The target is a DUF1850 domain-containing protein.

Target sequence: MHRQALRLVALFLICLPFAEAGEFPASAPASARLMVILEQGETLVAFTAPVGTRWCIQWNHSVAKFTVLDCYRNVAGVMQLERSHQPDFAAGLGHVEGRGEQVSDGHGGYWINAIHEPVPNNRYVLRVGSPAVNHQVVWPDGEHPAISLSDSAAGQRVTILLAEPHAIPRE

Starting minibinder: MLTKEEVFEILKEIAKIKSEGKYLKALKELILAIKDDPDLADKAFDYAFDNYPDKLPDSVYFVRKEYQFGNIKLLEEIVKKLQ

A model of the two together, with the target as the first chain:
């Protein structure tokens, strides 16, 4: 029964004891998020995408019957294009010195690997294709289920944005 | 400097061509018309995807992506290669 008197002092200094547990200043990374935002500003989908996370935008090219992928990574808070899967005709267009390494897929297409190009302002506009084009967000490492953008937003402009958890400049 | 209507005619020509190799001259003209005109580029790509969503070759998608990423230097190199 003598335990009941022990809660007095700690309650008055609650801030200090939990400030003692206040290793929180830098330890809990508020996760960066990959966001798909409709033109009116409504968020269509959002995914946690901490530093190191990879994702691809995948779609079907209707003329070539070819699956296209543009694959990105969160590199220190920057959305960076890392690799792209393209049909063979684009090999001639994208073959520029210093822009990644081309590897044939043996199937009429190729990968451009090691691109390392930052996306300006961590965002770009996608015009979402028809259900036949089927723009999807896919996760090669399995962090999230694949989501079709064309199923819900076909024909619409969306902004694909890597949003930092918090980086408000104080002036 | 091309008008919006002239650029739309280029995109119409590209959409009629079934072979990726045969549209290259029109692709060059498209790149040259839009690379320094962001309002025209935005209108051109909106027109292209609204009117020819299943008929545009993948190189138009490639040019659009590189333009949005600010890779104007790459687009200029592409123009040099196109003959």
């Amino acid at each position: 029964m003598h335990r009941q008197a022990l809660r007095l002092v700690a309650l008055f200094l609650i801030c200090l004891p939990f400030a003692e547990a206040g290793e929180f200043p830098a330890s809990a990374p508020a996760s960066a998020r990959l966001m798909v935002i409709l033109e009116q500003g409504e968020t269509l989908v959002a995914f946690t995408a901490p530093v190191g996370t990879r994702w691809c935008i995948q779609w079907n090219h209707s003329v070539a019957k070819f699956t296209v992928l543009d694959c990105y990574r969160n590199v220190a808070g920057v959305m960076q294009l890392e690799r792209s899967h393209q049909p063979d005709f684009a090999a001639g267009l994208g073959h520029v010195e210093g822009r990644g390494e081309q590897v044939s897929d043996g199937h009429g297409g190729y990968w451009i690997n090691a691109i390392h190009e930052p996306v300006p302002n961590n965002r770009y506009v996608l015009r979402v294709g028809s259900p036949a084009v089927n723009h999807q967000v896919v996760w090669p490492d399995g962090e999230h289920p694949a989501i079709s953008l064309s199923d819900s937003a076909a024909g619409q402009r969306v902004t694909i944005l890597l949003a930092e958890p918090h980086a408000i400049p104080r002036e | 400097m091309l008008t919006k209507e002239e650029v739309f005619e280029i995109l119409k020509e590209i959409a009629k061509i079934k072979s990726e190799g045969k549209y290259l001259k029109a692709l060059k003209e498209l790149i040259l018309a839009i690379k320094d005109d962001p309002d025209l580029a935005d209108k051109a790509f909106d027109y292209a995807f609204d009117n020819y969503p299943d008929k545009l070759p993948d190189s138009v998608y490639f040019v659009r992506k590189e333009y949005q990423f600010g890779n104007i230097k790459l687009l200029e190199e592409i123009v040099k290669k196109l003959q």

All structures and binding changes here are a computer model's predictions, not measurements.

## Mutant 1: Arg64Gln + Lys65Gln

In the binder's fourth helix, Arg64 hydrogen-bonds to the backbone of target Val125, and Lys65 forms a salt bridge with target Asp70 while sitting near the like-charged Arg99. What happens when both become neutral glutamines?

Result: Predicted binding is essentially unchanged, and the starting sequence stays as the working design. Gln64 rests against target Arg127, while Gln65 only grazes Asp70. Binder Asp42 replaces Asp50 in a salt bridge to Arg127, and Phe45 and Phe49 add packing, so gains may offset losses.

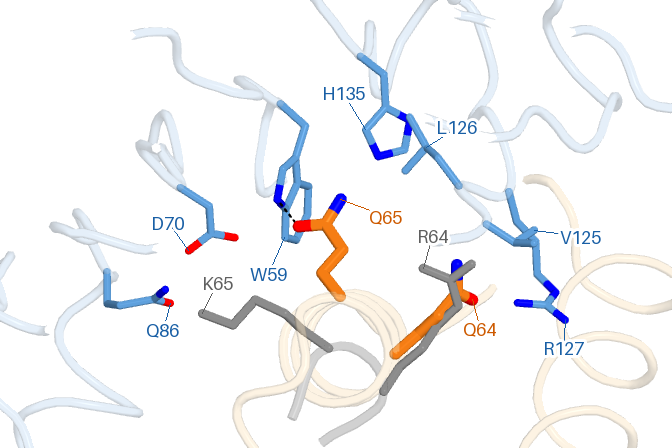
Arg64Gln + Lys65Gln near target Asp70, Val125 and Arg127, with old side chains in gray, new ones in orange and target residues in blue. Each close-up shows one of several predicted models, with close polar atoms joined by dashes; some don't hold up in repeat predictions, and the text doesn't count them.

## Mutant 2: Arg64Glu + Lys65Asn

The same pair, which contacts target Val125 and Asp70, now becomes an acid and a short amide. How does that compare?

Result: This mutant underperforms in silico, and the model cannot place it reliably. Asparagine cannot form a salt bridge with Asp70, but neither can the glutamine in mutant 1, so that loss alone is an unlikely explanation.

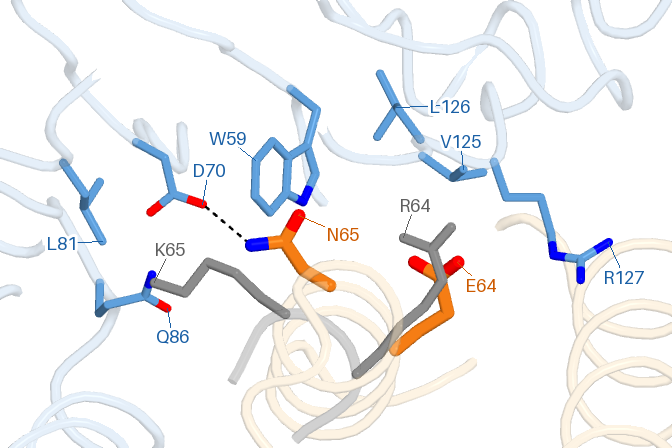
Arg64Glu + Lys65Asn beside target Asp70, Val125 and Arg127.

## Mutant 3: Asp46Asn + Asn71Phe

Binder Asp46, in the third helix, pairs with target Arg127 and Arg157. Asn71, in a binder loop, hydrogen-bonds to target Glu117. What do a neutral amide and an aromatic ring do in their places?

Result: The pair is predicted to impair binding, and no dependable pose emerges. Asn46 lacks the charge that suits two arginines, and the Phe71 ring cannot donate a hydrogen bond. Either could be responsible.

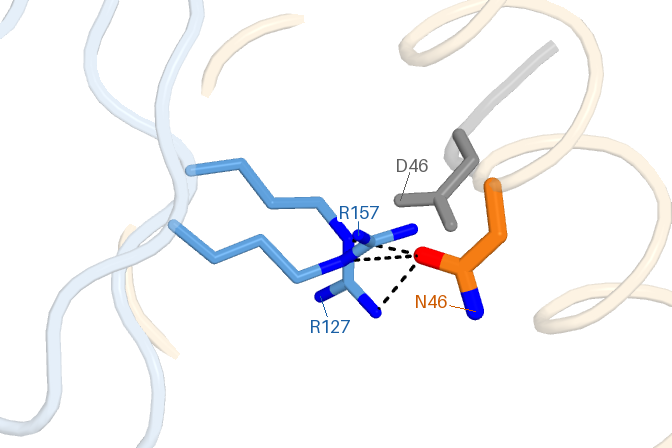
Asp46Asn with target Arg127 and Arg157.

## Mutant 4: Asp50Pro + Glu66Asp

Both binder acids form salt bridges: Asp50 with target Arg127, and Glu66 with target Arg99, close to the negative Glu117. What follows from a proline at the first and a shorter acid at the second?

Result: The mutant underperforms the working design, with its modelled placement uncertain. Proline removes a charge and may disturb the third helix, while aspartate may fall short of Arg99.

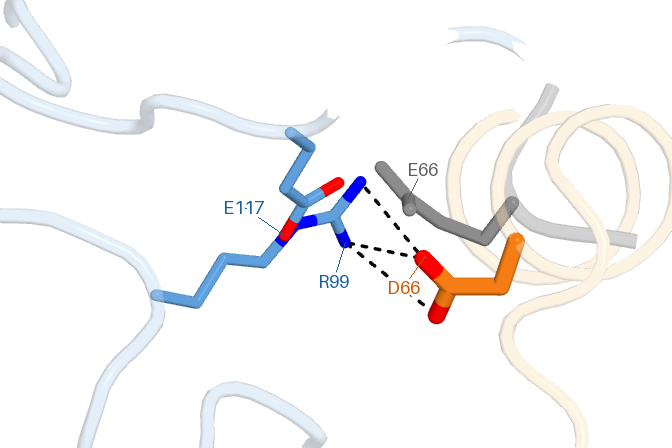
Glu66Asp with target Arg99 and Glu117.

## Mutant 5: Pro57Leu + Lys65Tyr

Early in the binder's fourth helix, Pro57 just brushes target His61. Further along, Lys65 pairs with target Asp70. How do two bulkier, uncharged side chains fare?

Result: Predicted binding is impaired, and the model settles on no clear arrangement. Proline may help define the start of the helix, or tyrosine may fit poorly beside Asp70, but there are no reliable contacts to tell us.

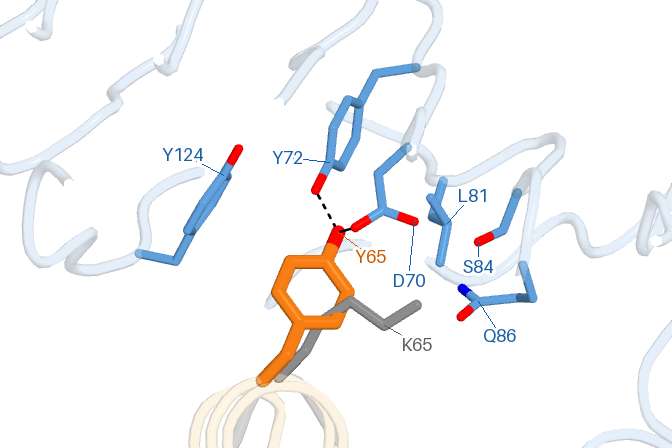
Lys65Tyr among target Asp70, Tyr72, Gln86 and Tyr124.

## Mutant 6: Arg64Phe

Binder Arg64 offers a hydrogen bond to the backbone of target Val125, in a strand. What if a phenyl ring takes its place?

Result: Arg64Phe outperforms the starting sequence in silico and becomes the working design. Phe64 itself makes no consistent target contact. Elsewhere, binder Phe45 now lies against target Arg127, and binder Lys65 is no longer close to target Arg99. The benefit may be indirect, though the contacts do not establish its cause.

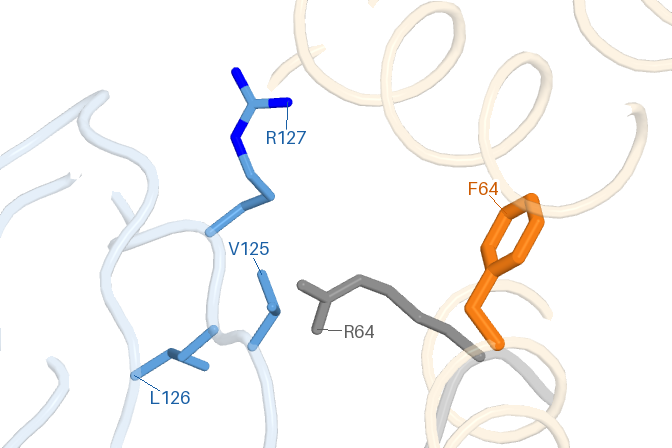
Arg64Phe beside target Val125, Leu126 and Arg127.

## Mutant 7: Ser59Glu + Tyr61Gln

In the binder's fourth helix, Ser59 sits against target Phe89, while Tyr61 has no regular partner on the target. What do glutamate and glutamine bring?

Result: Together they are predicted to impair binding. Glu59 touches both Phe89 and Leu93 of the target, and Gln61 still finds no partner. A charge against that hydrophobic patch could be costly, as could losing the tyrosine ring.

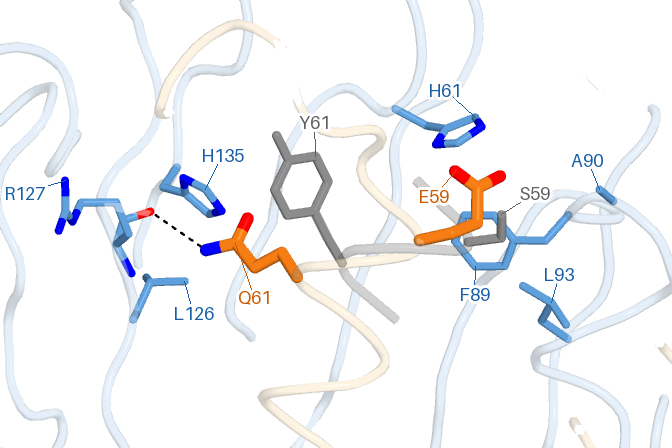
Ser59Glu + Tyr61Gln near target His61, Phe89, Leu93 and His135.

## Mutant 8: Asp54Glu + Lys81Ile

In the working design, loop residue Asp54 hydrogen-bonds to target Ser130 and touches Val133. Lys81, in the binder's fifth helix, hydrogen-bonds to the backbone of target Gly92 and His95. How do a longer acid and a branched hydrocarbon compare?

Result: The combination underperforms in silico. Glu54 keeps the old contacts and adds target Ser62, while Ile81 trades hydrogen bonds for packing against target Leu93 and Val96. Binder Asn71 also loses its bond to target Glu117, and Asp42 replaces Asp50 at target Arg127. The added packing may not repay the lost hydrogen bonds.

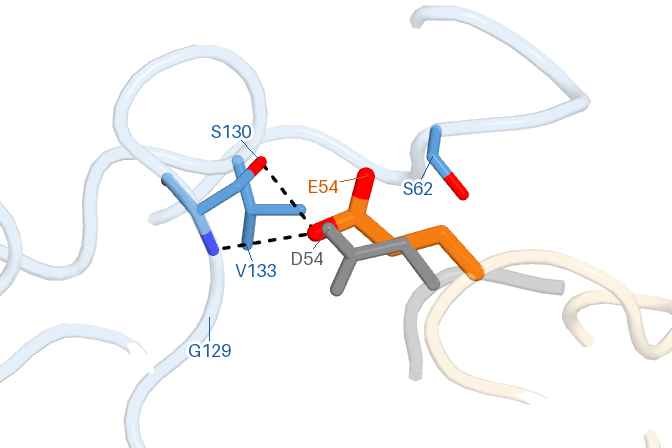
Asp54Glu with target Ser62, Ser130 and Val133.

## Mutant 9: Glu77Met

Glu77, in the binder's fifth helix, leans on target Val96. What does methionine do beside this nonpolar residue?

Result: The model predicts impaired binding. Met77 touches the same valine and gains no other partner, while binder Phe62 loses contact with target Gln86. These small changes do not clearly explain the decline.

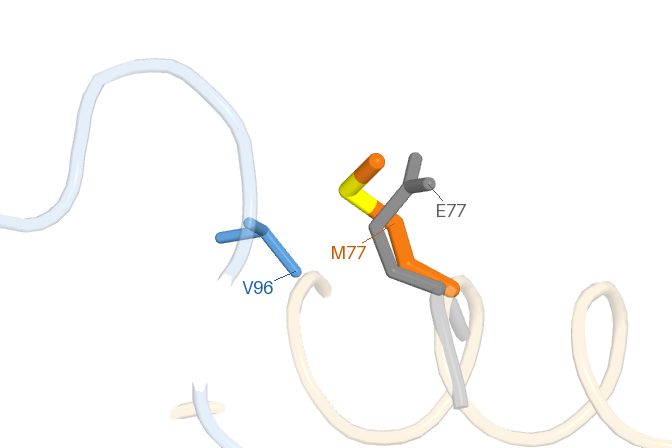
Glu77Met next to target Val96.

## Mutant 10: Lys81Leu

Binder Lys81 reaches the backbone of target Gly92 and His95, at the end of a short helix. What happens with leucine here as the only mutation?

Result: Lys81Leu underperforms the working design in silico. Leu81 has no lasting target contact, although binder Phe62 gains one with target Leu93. Lysine's amine probably suits the backbone carbonyls exposed at the helix end, which leucine cannot hydrogen-bond to.

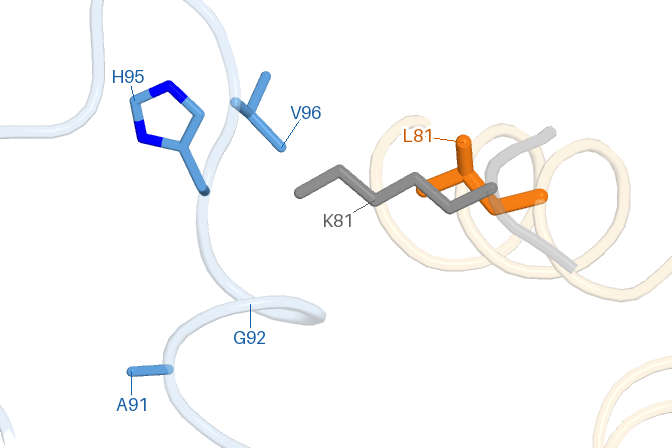
Lys81Leu near target Gly92, His95 and Val96.

## Mutant 11: Leu24Val + Lys65Gln

Leu24, in the binder's second helix, lightly touches target Ala90 and Ala91, and binder Lys65 pairs with target Asp70. What comes of valine and glutamine at these positions?

Result: Predicted binding is severely impaired, with no trustworthy pose. Gln65 was tolerated in mutant 1, which casts suspicion on valine, a smaller residue less suited to helices. But position 64 also differs between those mutants, so the cause stays open.

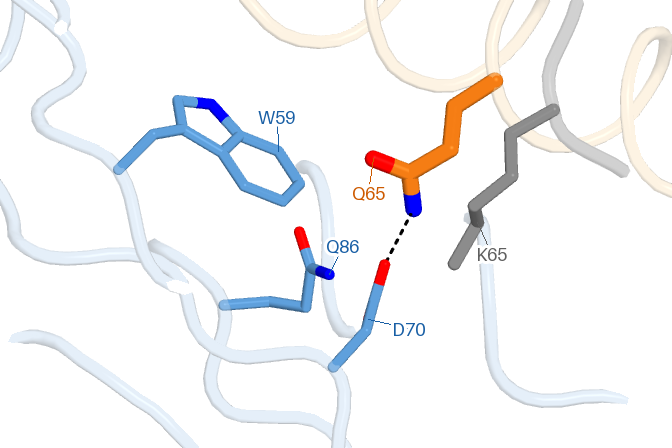
Lys65Gln with target Trp59, Asp70 and Gln86.

## Mutant 12: Tyr61Gln

Binder Tyr61 has no persistent target contact in the working design. What does glutamine do here without the accompanying mutation at position 59?

Result: On its own, it underperforms in silico. Gln61 makes no regular contact either, but binder Phe45 and Asp46 lose their hold on target Arg127. New contacts from binder Glu20, Phe49 and Phe62 apparently do not compensate. The ring may help position its neighbors, and its loss could also account for mutant 7.

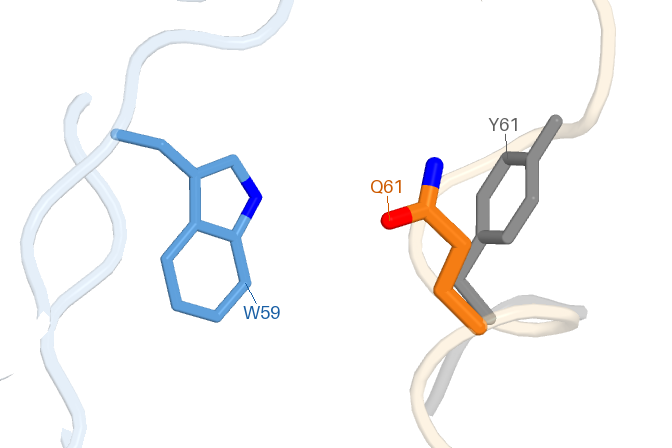
Tyr61Gln near target Trp59.

## Mutant 13: Asn71Ser + Leu82Glu

Binder Asn71 hydrogen-bonds to target Glu117, and Leu82, in the fifth helix, nestles against target Leu93. How do serine and glutamate fare?

Result: These mutations are predicted to impair binding. Ser71 hardly reaches Glu117, and Glu82 has no stable target contact. The binder's Asp50 salt bridge to Arg127 and Phe62 contact with Gln86 also disappear. Serine is probably too short and glutamate a poor match for leucine, though their effects cannot be separated.

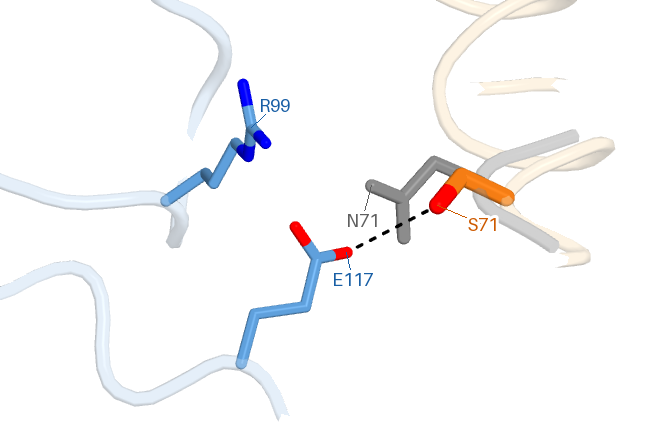
Asn71Ser with target Arg99 and Glu117.

## Mutant 14: Phe49Arg

Phe49, in the binder's third helix, lies against target Arg127. What if the ring becomes another arginine?

Result: The mutant underperforms by a wide margin in silico, and its position on the target is unresolved. An aromatic face can interact favorably with arginine, whereas a second positive charge probably repels it and may compete for the binder's nearby aspartates.

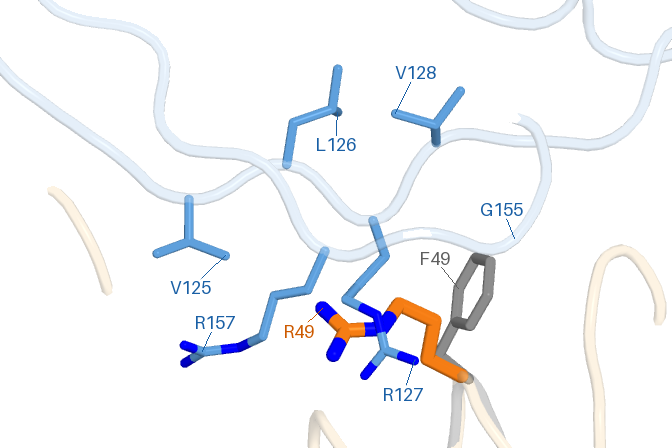
Phe49Arg, laid onto the earlier design's pose, near target Arg127, Val128 and Arg157.

## Mutant 15: Leu74Val + Lys81Met

In the binder's fifth helix, Leu74 touches target Val96, and Lys81 bonds to the backbone of target Gly92 and His95. How do valine and methionine compare?

Result: The prediction is for impaired binding. Val74 still touches Val96, while Met81 rests on target Gly92 and Leu93 without lysine's hydrogen bonds. That fits the other replacements at position 81, although the smaller valine may contribute.

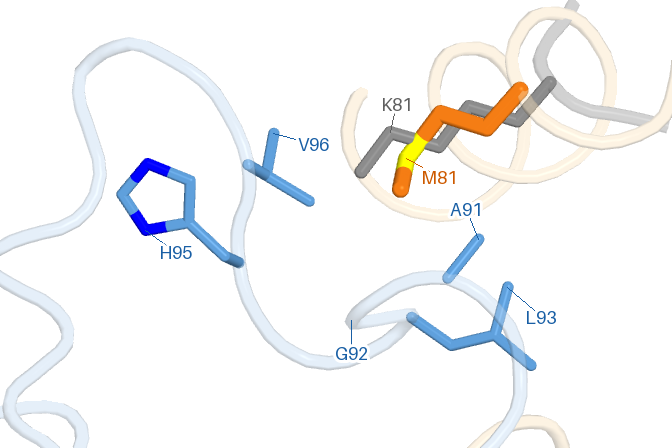
Lys81Met among target Gly92, Leu93, His95 and Val96.

## Mutant 16: Leu27Phe

Leu27, in the binder's second helix, only skims target Leu93. What does a larger hydrophobic side chain do here?

Result: Leu27Phe is predicted to impair binding sharply. Phe27 does press against Leu93, but the binder shifts. Its Asp42 replaces Asp50 at target Arg127, and its Lys65 comes close to the like-charged target Arg99. The ring may be too bulky, making one contact at the expense of the overall fit.

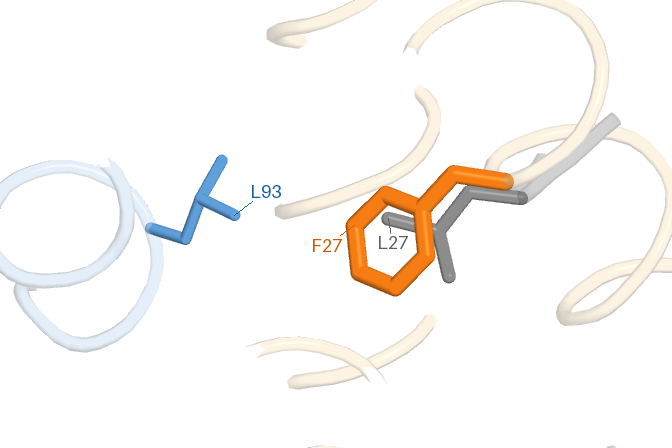
Leu27Phe beside target Leu93.

## Mutant 17: Lys28Ile + Phe49Tyr

Lys28, in the binder's second helix, has no consistent target contact, while binder Phe49 rests on target Arg127. What happens with isoleucine at the first and an added hydroxyl at the second?

Result: This mutant strongly outperforms the working design in silico and replaces it. Ile28 makes no regular target contact, and Tyr49 stays against Arg127. The binder shifts: Glu20 meets target Phe89, Asp58 bonds to the backbone of target Ser62, and Phe64 reaches target Val125. It gives up the Phe45 contact with Arg127, the Ser59 contact with Phe89 and an Asp54 hydrogen bond to Ser130. The new seating may explain the gain, but neither mutation can be credited alone.

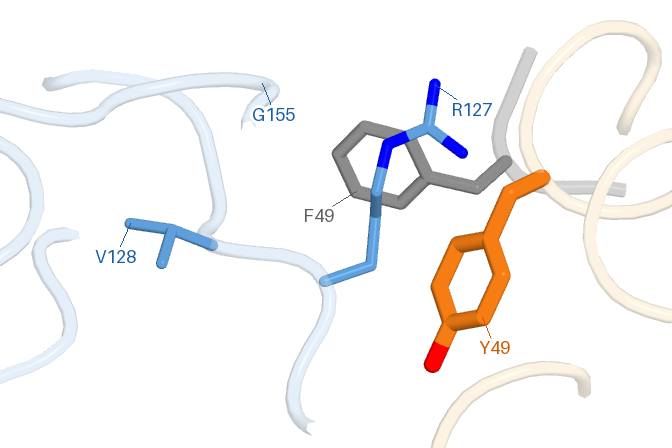
Phe49Tyr with target Arg127, Val128 and Gly155.

## What this target wants

The best design overall carries Lys28Ile + Phe49Tyr + Arg64Phe and is predicted to bind far better than the start, with a confidently modelled interface.

Final sequence: MLTKEEVFEILKEIAKIKSEGKYLKALIELILAIKDDPDLADKAFDYAYDNYPDKLPDSVYFVFKEYQFGNIKLLEEIVKKLQ

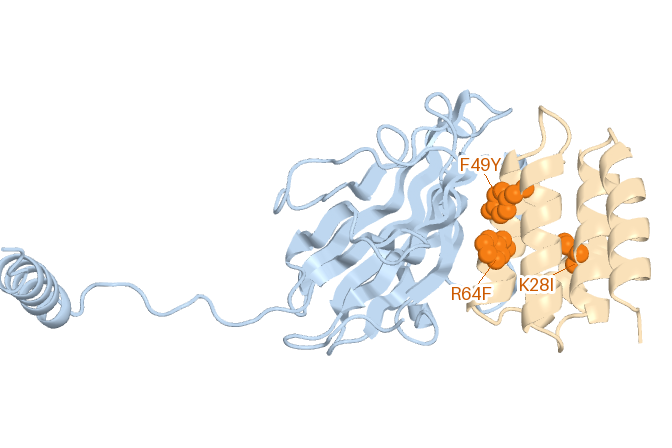
The final complex, with the target in pale blue, the binder in pale orange and side chains that differ from the start as orange spheres.

Around target Arg127 and Arg157, the predictions favor acids and an aromatic ring. Binder Asp42, Asp46 and Asp50 supply the salt bridges, and Tyr49 lies against Arg127. Arginine at position 49 is strongly disfavored.

The binder's fourth helix carries much of the interface, and the model favors keeping it rich in aromatics. Tyr61 meets target His135, Phe62 covers Leu93 and Gly94, Phe64 touches Val125, and Phe69 sits against Tyr72, Val119 and Tyr124. Among the polar residues, binder Asp58 bonds to target Trp59 and Ser62, Gln68 to the Val125 backbone, and Asn71 to Glu117. Binder Glu66 pairs with Arg99 and Lys65 with Asp70, although the latter bridge could be lost in one double mutant without predicted cost.

Along the target's stretch from Gly92 to Val96, the predictions favor hydrophobic packing from binder Leu74 and Ile78, with Glu77 retained and Lys81 hydrogen-bonding to the backbone. They argue against hydrophobic replacements at 77 or 81, phenylalanine at 27 and glutamine at 61, even though those last two positions had little or no target contact when they were mutated.